# Minibinder replacements at the interface with ArdB

The target is bacterial ArdB.

Target sequence: MANIVTAKIYGPAQKMRFLPYAFAEFYLQAENYVCSFMKKYAVGYDGGCWEYITYENGACAFIAPDGYQLTLPNYFDEPVSAKEAGIIVALYAYSHFCYVAFERGWQRVNETMAERYHTLRDFTETLPPESQSRIFRAID

Starting binder sequence: MSNLSPSGRKEQTRRFNEHLKKRAELFERLLNEEAKKYSPEEQKKIRALGDDVFDPAMPNSPESIERAVDWTFKKALGQ

Predicted structure:
């Protein structure tokens, strides 16, 4: 049976709708986190046009401007596609803000970040084996 | 089968928060232990980078946390 729920892609004009939906009270910090992450770890990153995506299971992530060689502190060092980069940085951001909310006692936001993380992780488990493997090794 | 009950989602969140806390504590402990081997000026650079890089979006495994500590020192010290 064909899946009747499809991924929905949002352009830059929808940023101020997407980010508060995905990141709740952290939406400004999320934008800064993504920029900082890419500047640190994506070889040759110099900005570009980001898109936002809601996957079939409700997962919320990014689509980076391009594919990049990601060089991460866990010594992951491989090229990833624009969609893979967007999933990786989103998983890092959700984990980060989940912990920040936990430490601050912000229960609702903590639960939202944990839910976003696990929903996106569940979606990642539906990807082709090679893509799934790259993402999970990148976030290990 | 990925549809967790409300109580299942709460338990998943609790376990995730415990996991994140353990990762953050391990990273901080290992960073601080290794930093003692360096000058005060080097320690300042290392801790500034560690704060910038990982509050607490740490890798999931102990091995990856050890790699991230090593990475932080190499990056902060210009290697």
């Amino acid at each position: 049976m064909a899946n009747i729920v499809t991924a929905k892609i949002y352009g830059p004009a929808q940023k101020m709708r997407f980010l508060p939906y995905a990141f709740a009270e952290f939406y400004l910090q999320a934008e800064n986190y993504v920029c900082s992450f890419m500047k640190k770890y994506a070889v040759g990153y110099d900005g570009g046009c980001w898109e936002y995506i809601t996957y079939e299971n409700g997962a919320c992530a990014f689509i980076a401007p391009d594919g990049y060689q990601l060089t991460l502190p866990n010594y992951f060092d491989e090229p990833v596609s624009a969609k893979e980069a967007g999933i990786i940085v989103a998983l890092y951001a959700y984990s980060h803000f989940c912990y920040v909310a936990f430490e601050r006692g912000w229960q609702r936001v903590n639960e939202t970040m944990a839910e976003r993380y696990h929903t996106l992780r569940d979606f990642t488990e539906t990807l082709p084996p090679e893509s799934q493997s790259r993402i999970f090794r990148a976030i290990d | 089968m990925s549809n967790l009950s409300p109580s299942g989602r709460k338990e998943q969140t609790r376990r995730f928060n415990e996991h994140l806390k353990k990762r953050a504590e391990l990273f901080e402990r290992l960073l601080n232990e290794e930093a003692k081997k360096y000058s005060p000026e080097e320690q300042k650079k290392i801790r500034a980078l560690g704060d910038d890089v990982f509050d607490p979006a740490m890798p999931n495994s102990p091995e990856s946390i050890e790699r991230a500590v090593d990475w932080t020192f190499k990056k902060a010290l210009g290697q």

All structures and outcomes here are computed, and no experiment supports these predictions of interface quality.

## The outer helices and their neighbours

Q: How does A68W+W71I, in binder helix 3, compare with the starting baseline?

A: The two score about the same, so the baseline stays. Trp68 rests against target Pro73 as alanine does, but Ile71 gives up tryptophan's contacts with target Tyr41, Pro73 and Tyr75. New packing by binder Pro56 and Ala57 may compensate.

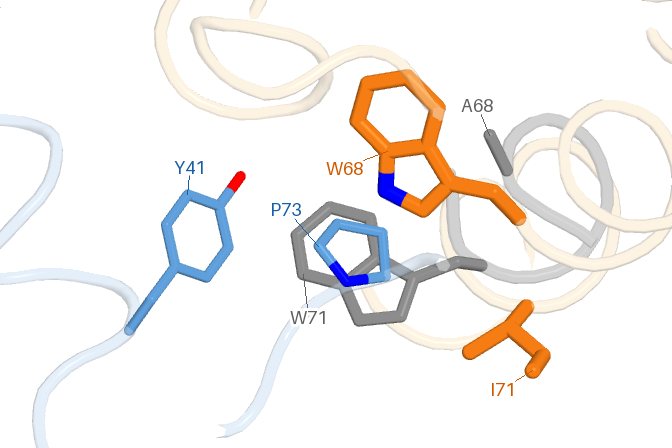
W71I and A68W near target Tyr41 and Pro73, with the old binder overlaid on the new pose, old side chains gray, new ones orange and target residues blue. Only one of the repeated predictions is pictured each time, with dashes for its possible hydrogen bonds; the text follows the consensus of the predictions, so the two can differ.

Q: What does L20Y do in helix 1?

A: It is predicted to impair binding. Leu20 lies against target Cys98 and Tyr99, whereas tyrosine keeps only Tyr99. Binder Lys21 and Ala24 also lose their packing, suggesting that the larger ring disturbs the helix's fit.

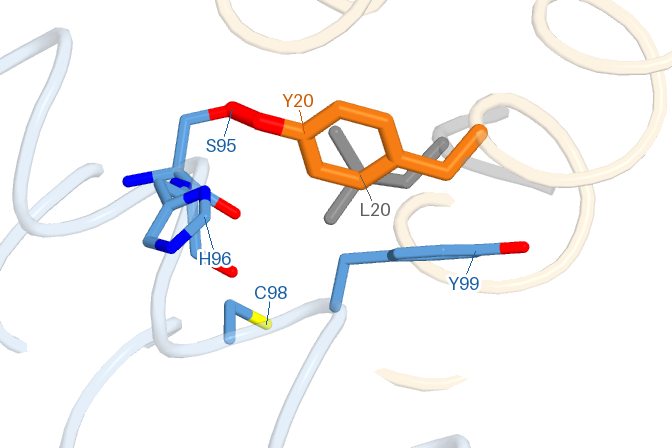
L20Y beside target Ser95, His96, Cys98 and Tyr99.

Q: How does the more polar mutant F16H+F54Q fare?

A: It is level with the baseline and is not adopted. In helix 1, His16 keeps target Cys98 and Tyr117, loses Ser95 and Ala114, and trades packing on His118 for a hydrogen bond. In helix 2, Gln54 leaves target Pro73, which binder Val53 now meets.

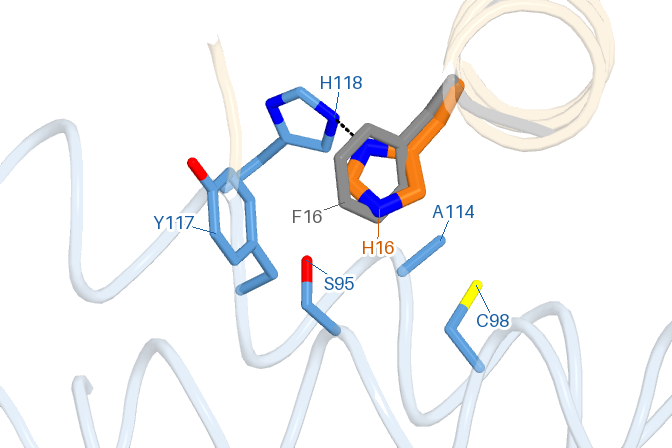
F16H among target Ser95, Cys98, Ala114, Tyr117 and His118.

Q: What follows from S64L in helix 3?

A: The result is a predicted loss. Ser64 forms hydrogen bonds with the backbone and side chain of target Asp140, which leucine's side chain cannot do. Binder Asn60 and Ser61 lose their hold on Asp140 too.

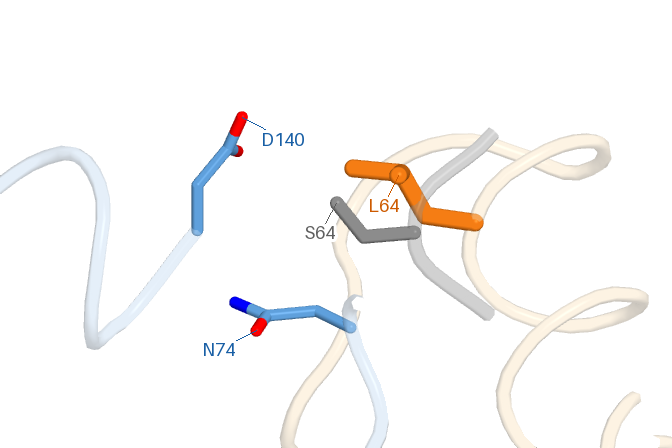
S64L near target Asn74 and Asp140.

## Around target Tyr33 and Pro73

Q: What happens with V53F+P56G in helix 2?

A: This mutant is far superior by the score and becomes the baseline. Val53 only grazes target Lys40 and Tyr41, while Phe53 packs against target Pro73. Gly56 exchanges proline's contact with target Tyr99 for a backbone hydrogen bond to target Tyr33, and binder Ala57 settles against target Phe37 and Tyr41. Glycine's flexibility may permit this fit, although the pair does not separate the two effects.

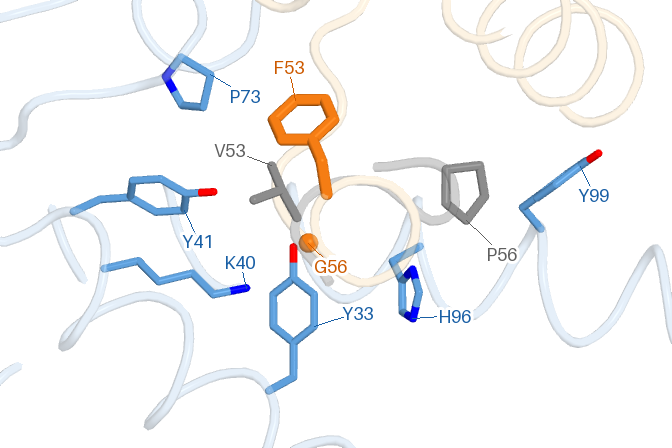
V53F and P56G with target Tyr33, Lys40, Tyr41, Pro73, His96 and Tyr99.

Q: How does A68W behave alone on this baseline?

A: The calculation disfavors it. Trp68 still touches target Pro73 but lacks the backbone hydrogen bond that Ala68 makes to it here. Binder Phe53 and Ala57 also lose Pro73, possibly through crowding. The earlier tie involves a different baseline and a smaller residue 71, so the cost may depend on context.

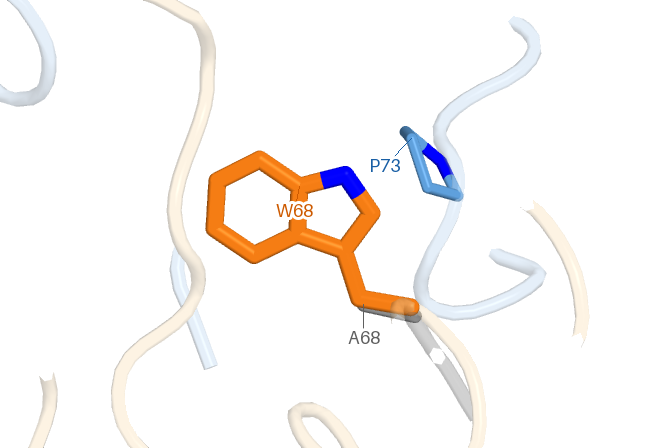
A68W next to target Pro73.

## Along helix 1

Q: What is the effect of N17S+K21R?

A: The score hardly moves, and the baseline stands. Ser17 preserves asparagine's packing on target Phe102 and hydrogen bond to target Asn110. Arg21, like lysine, lies against Phe102, and it adds a salt bridge to target Glu103 without a net benefit to the pair.

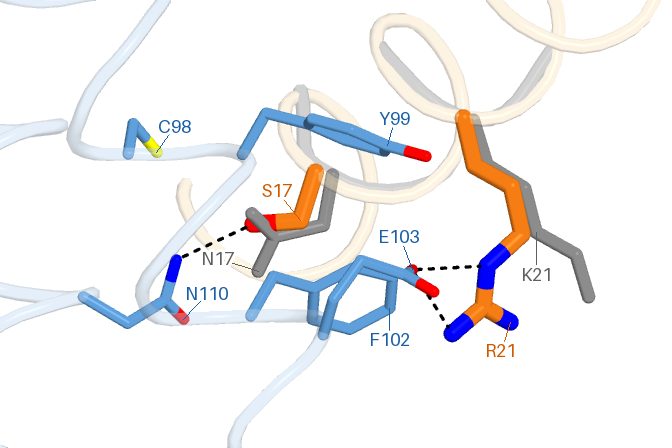
N17S and K21R with target Cys98, Tyr99, Phe102, Glu103 and Asn110.

Q: Where does S2H+L20W rank?

A: It is inferior by the score. His2, in the opening loop, drops serine's faint contact with target Asp122. Trp20 gains hydrogen bonds to target Ser95 but loses Cys98, and binder Ala24 comes away from target Tyr99. The resemblance to L20Y suggests that large rings fit poorly here.

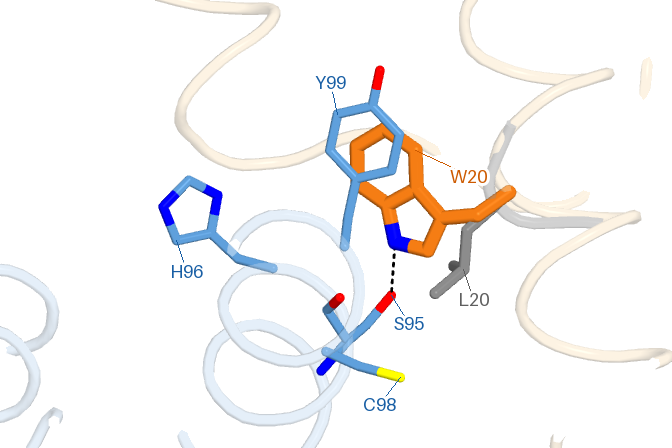
L20W beside target Ser95, His96, Cys98 and Tyr99.

## Helices 2 and 3

Q: What comes of F54A+F73V?

A: It brings a predicted gain and is carried forward. Residue 54, in helix 2, only brushes target His96 before and after, and binder residue 73, in helix 3, has no lasting target contact in either form. Binder Lys10 regains a salt bridge to target Glu111, but the local contacts do not explain the gain.

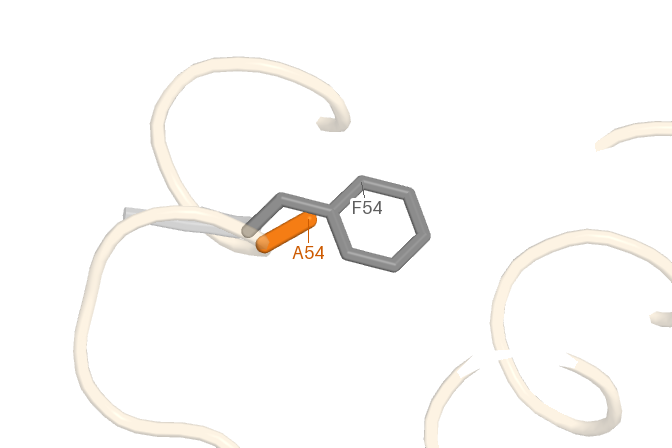
F54A, with no target residue near enough to draw.

Q: What if F53V restores the original valine?

A: The replacement is predicted to improve binding and sets the new baseline. Valine reaches target Pro73 just as phenylalanine does. Binder Ala57 shifts from target Phe37 and Tyr92 to Pro73, while binder Asn60 and Ser61 add contacts with target Asp140. The ring thus seems unnecessary, pointing to Gly56 as the likelier source of the earlier large gain.

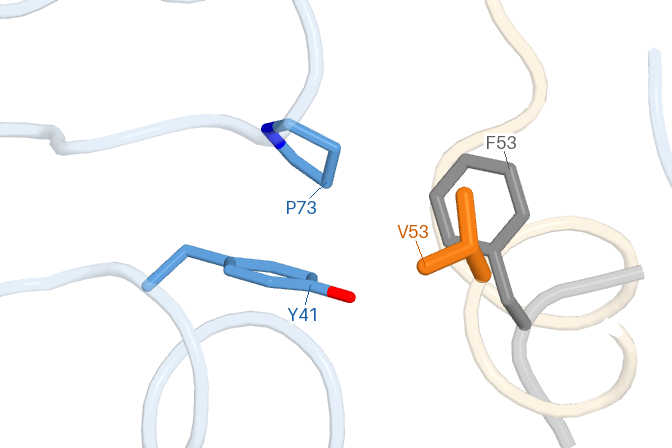
F53V near target Tyr41 and Pro73.

Q: How does Q12R+W71Y compare?

A: It ties, leaving the baseline in place. Arg12, in helix 1, retains glutamine's packing on target His118 and adds a salt bridge to target Glu115. Tyr71 covers target Pro73 and Tyr75 as tryptophan does, with an added backbone hydrogen bond to Tyr75.

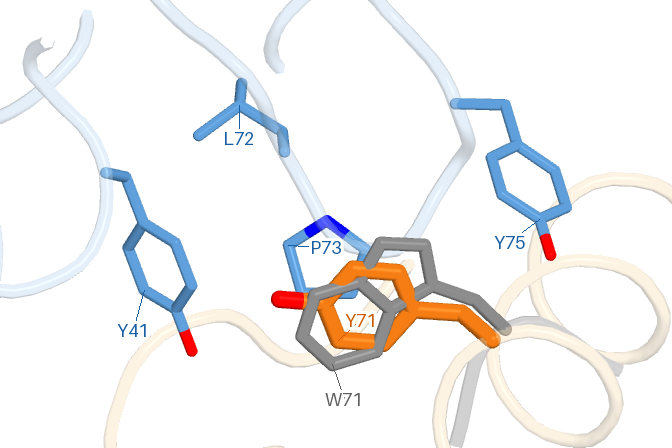
W71Y with target Tyr41, Leu72, Pro73 and Tyr75.

## The loops and adjoining helices

Q: What does M58R+S64L do?

A: The pair is disfavored by the calculation. Loop residue 58 stays at the fringe of the target as either methionine or arginine. Leu64 packs against target Asn74 and Asp140, but serine's hydrogen bonds to Asp140 disappear, along with one from binder Ser61. This echoes S64L alone.

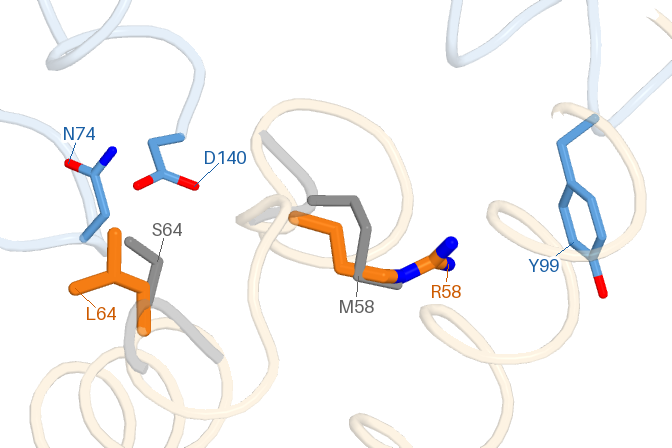
S64L and M58R with target Asn74, Tyr99 and Asp140.

Q: What is the outcome of A35L+D55N?

A: Predicted binding is essentially unchanged, and neither replacement is kept. Residue 35, in helix 1, makes no stable target contact either way. Asn55, in helix 2, keeps aspartate's backbone hydrogen bond to target His96, an interaction that needs no side-chain charge.

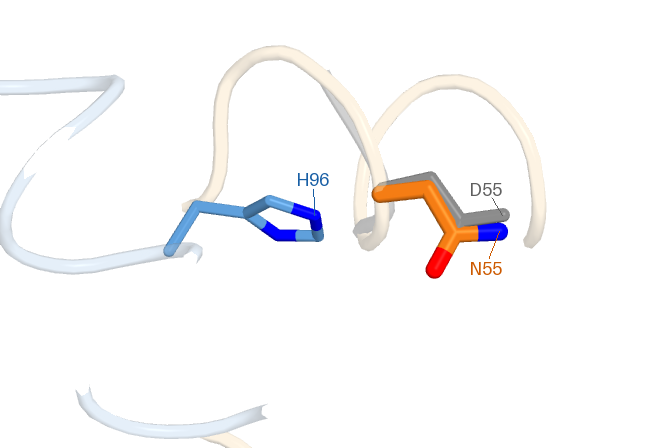
D55N beside target His96.

Q: How does M1L+R23K score?

A: It comes out about even, so the baseline holds. The binder's first residue swaps a glancing contact with target Asp122 for one with target Asn57. Lys23, in helix 1, loses arginine's hydrogen bond to target Ser95, which therefore appears dispensable.

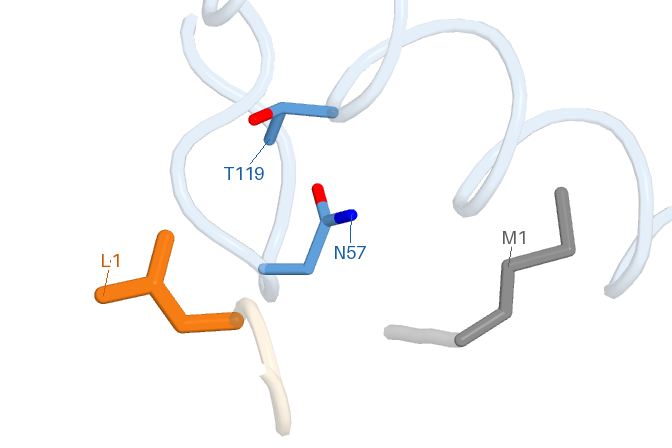
M1L near target Asn57 and Thr119, with the old binder overlaid on the new pose.

Q: What about P59H, in the loop between helices 2 and 3?

A: This is a predicted loss. Pro59 merely skims target Asp140, whereas histidine packs against target Tyr92, Ser95 and Ile139 and hydrogen-bonds to the latter two. However, binder Gly56 loses its bond to target Tyr33, Ala57 leaves target Tyr41, and Arg23 loses target Ser95. The new contacts may come at the expense of a better loop position.

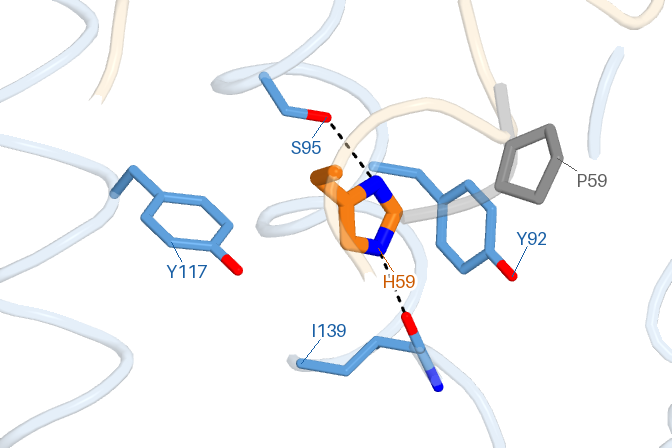
P59H with target Tyr92, Ser95, Tyr117 and Ile139, the old binder overlaid on the new pose.

## Around target Tyr75 and Asp140

Q: How does R67F fare in helix 3?

A: The calculation finds little difference, and arginine stays. Phe67 keeps the packing on target Asn74 and Tyr75 and extends it to Pro73. Binder Asp70 and Trp71 lose their contacts with Tyr75, perhaps cancelling any benefit.

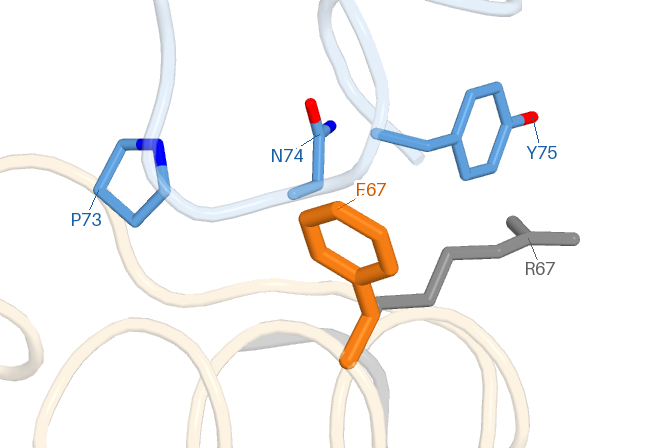
R67F beside target Pro73, Asn74 and Tyr75.

Q: What does W71Y do by itself?

A: It is neutral by the score and is not retained. Tyrosine again matches tryptophan's packing on target Pro73 and Tyr75 and adds a backbone hydrogen bond to Tyr75. Either ring seems to suit this patch.

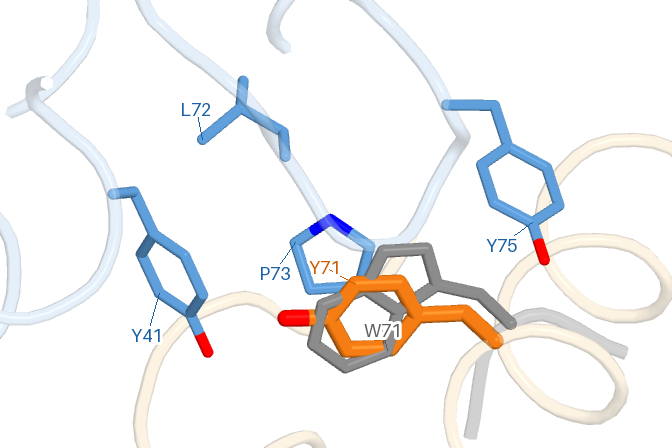
W71Y among target Tyr41, Leu72, Pro73 and Tyr75.

Q: Where does Q12R+S64G stand?

A: It is on a par with the baseline, which remains. Arg12 again pairs with target Glu115. Gly64 loses serine's hydrogen bonds to target Asp140, while binder Asn60 finds new ones to target Tyr117 and Ile139. Leucine's penalty may therefore reflect bulk more than missing bonds, unless Arg12 masks a cost.

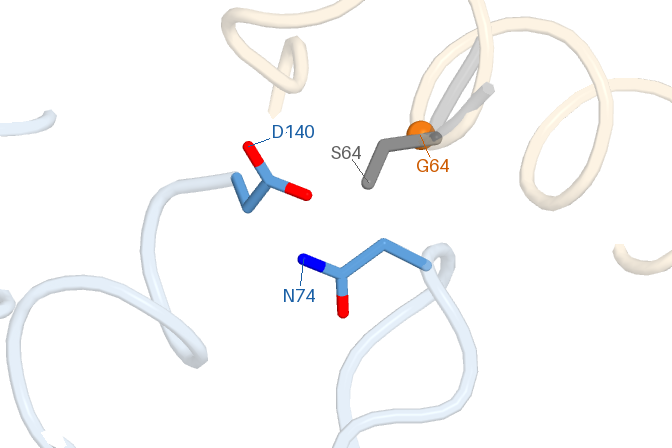
S64G near target Asn74 and Asp140.

## The whole interface

The best design carries F54A+P56G+F73V. It is far superior to the start by the score, and its interface is predicted with confidence.

Final binder sequence: MSNLSPSGRKEQTRRFNEHLKKRAELFERLLNEEAKKYSPEEQKKIRALGDDVADGAMPNSPESIERAVDWTVKKALGQ

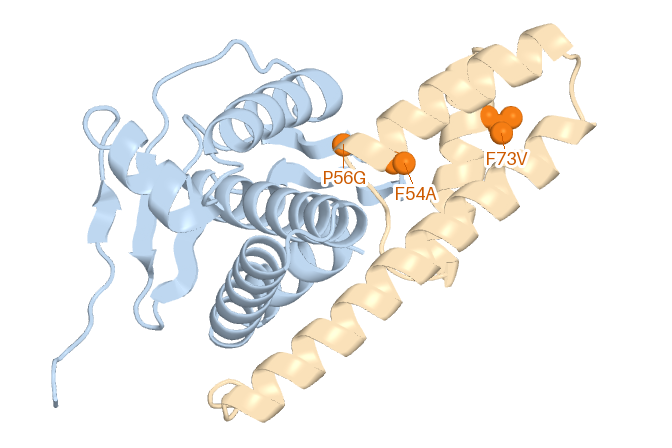
The final complex, with the target pale blue, the binder pale orange and side chains that differ from the start as orange spheres.

The predictions favor a binder whose helix 1 lays Phe16 against target Cys98, Ala114, Tyr117 and His118, and Leu20 against target Cys98 and Tyr99. A small polar residue at 17 bonds to target Asn110. Around the end of helix 2, they favor compact residues: Val53 on target Pro73, Gly56 bonded to target Tyr33, and Ala57 on target Tyr41.

Binder Asn60, Ser61 and a small residue at 64 surround target Asp140. In helix 3, Ala68 and tryptophan or tyrosine at 71 cover the target's Pro73 and Tyr75 patch, joined by arginine or phenylalanine at 67.

The calculation disfavors large rings at binder position 20, histidine at 59, leucine at 64 and tryptophan alone at 68. Mutants that add salt bridges from positions 12 or 21 show no clear predicted gain, so preserving the fit of neighbouring residues appears to matter more than adding contacts.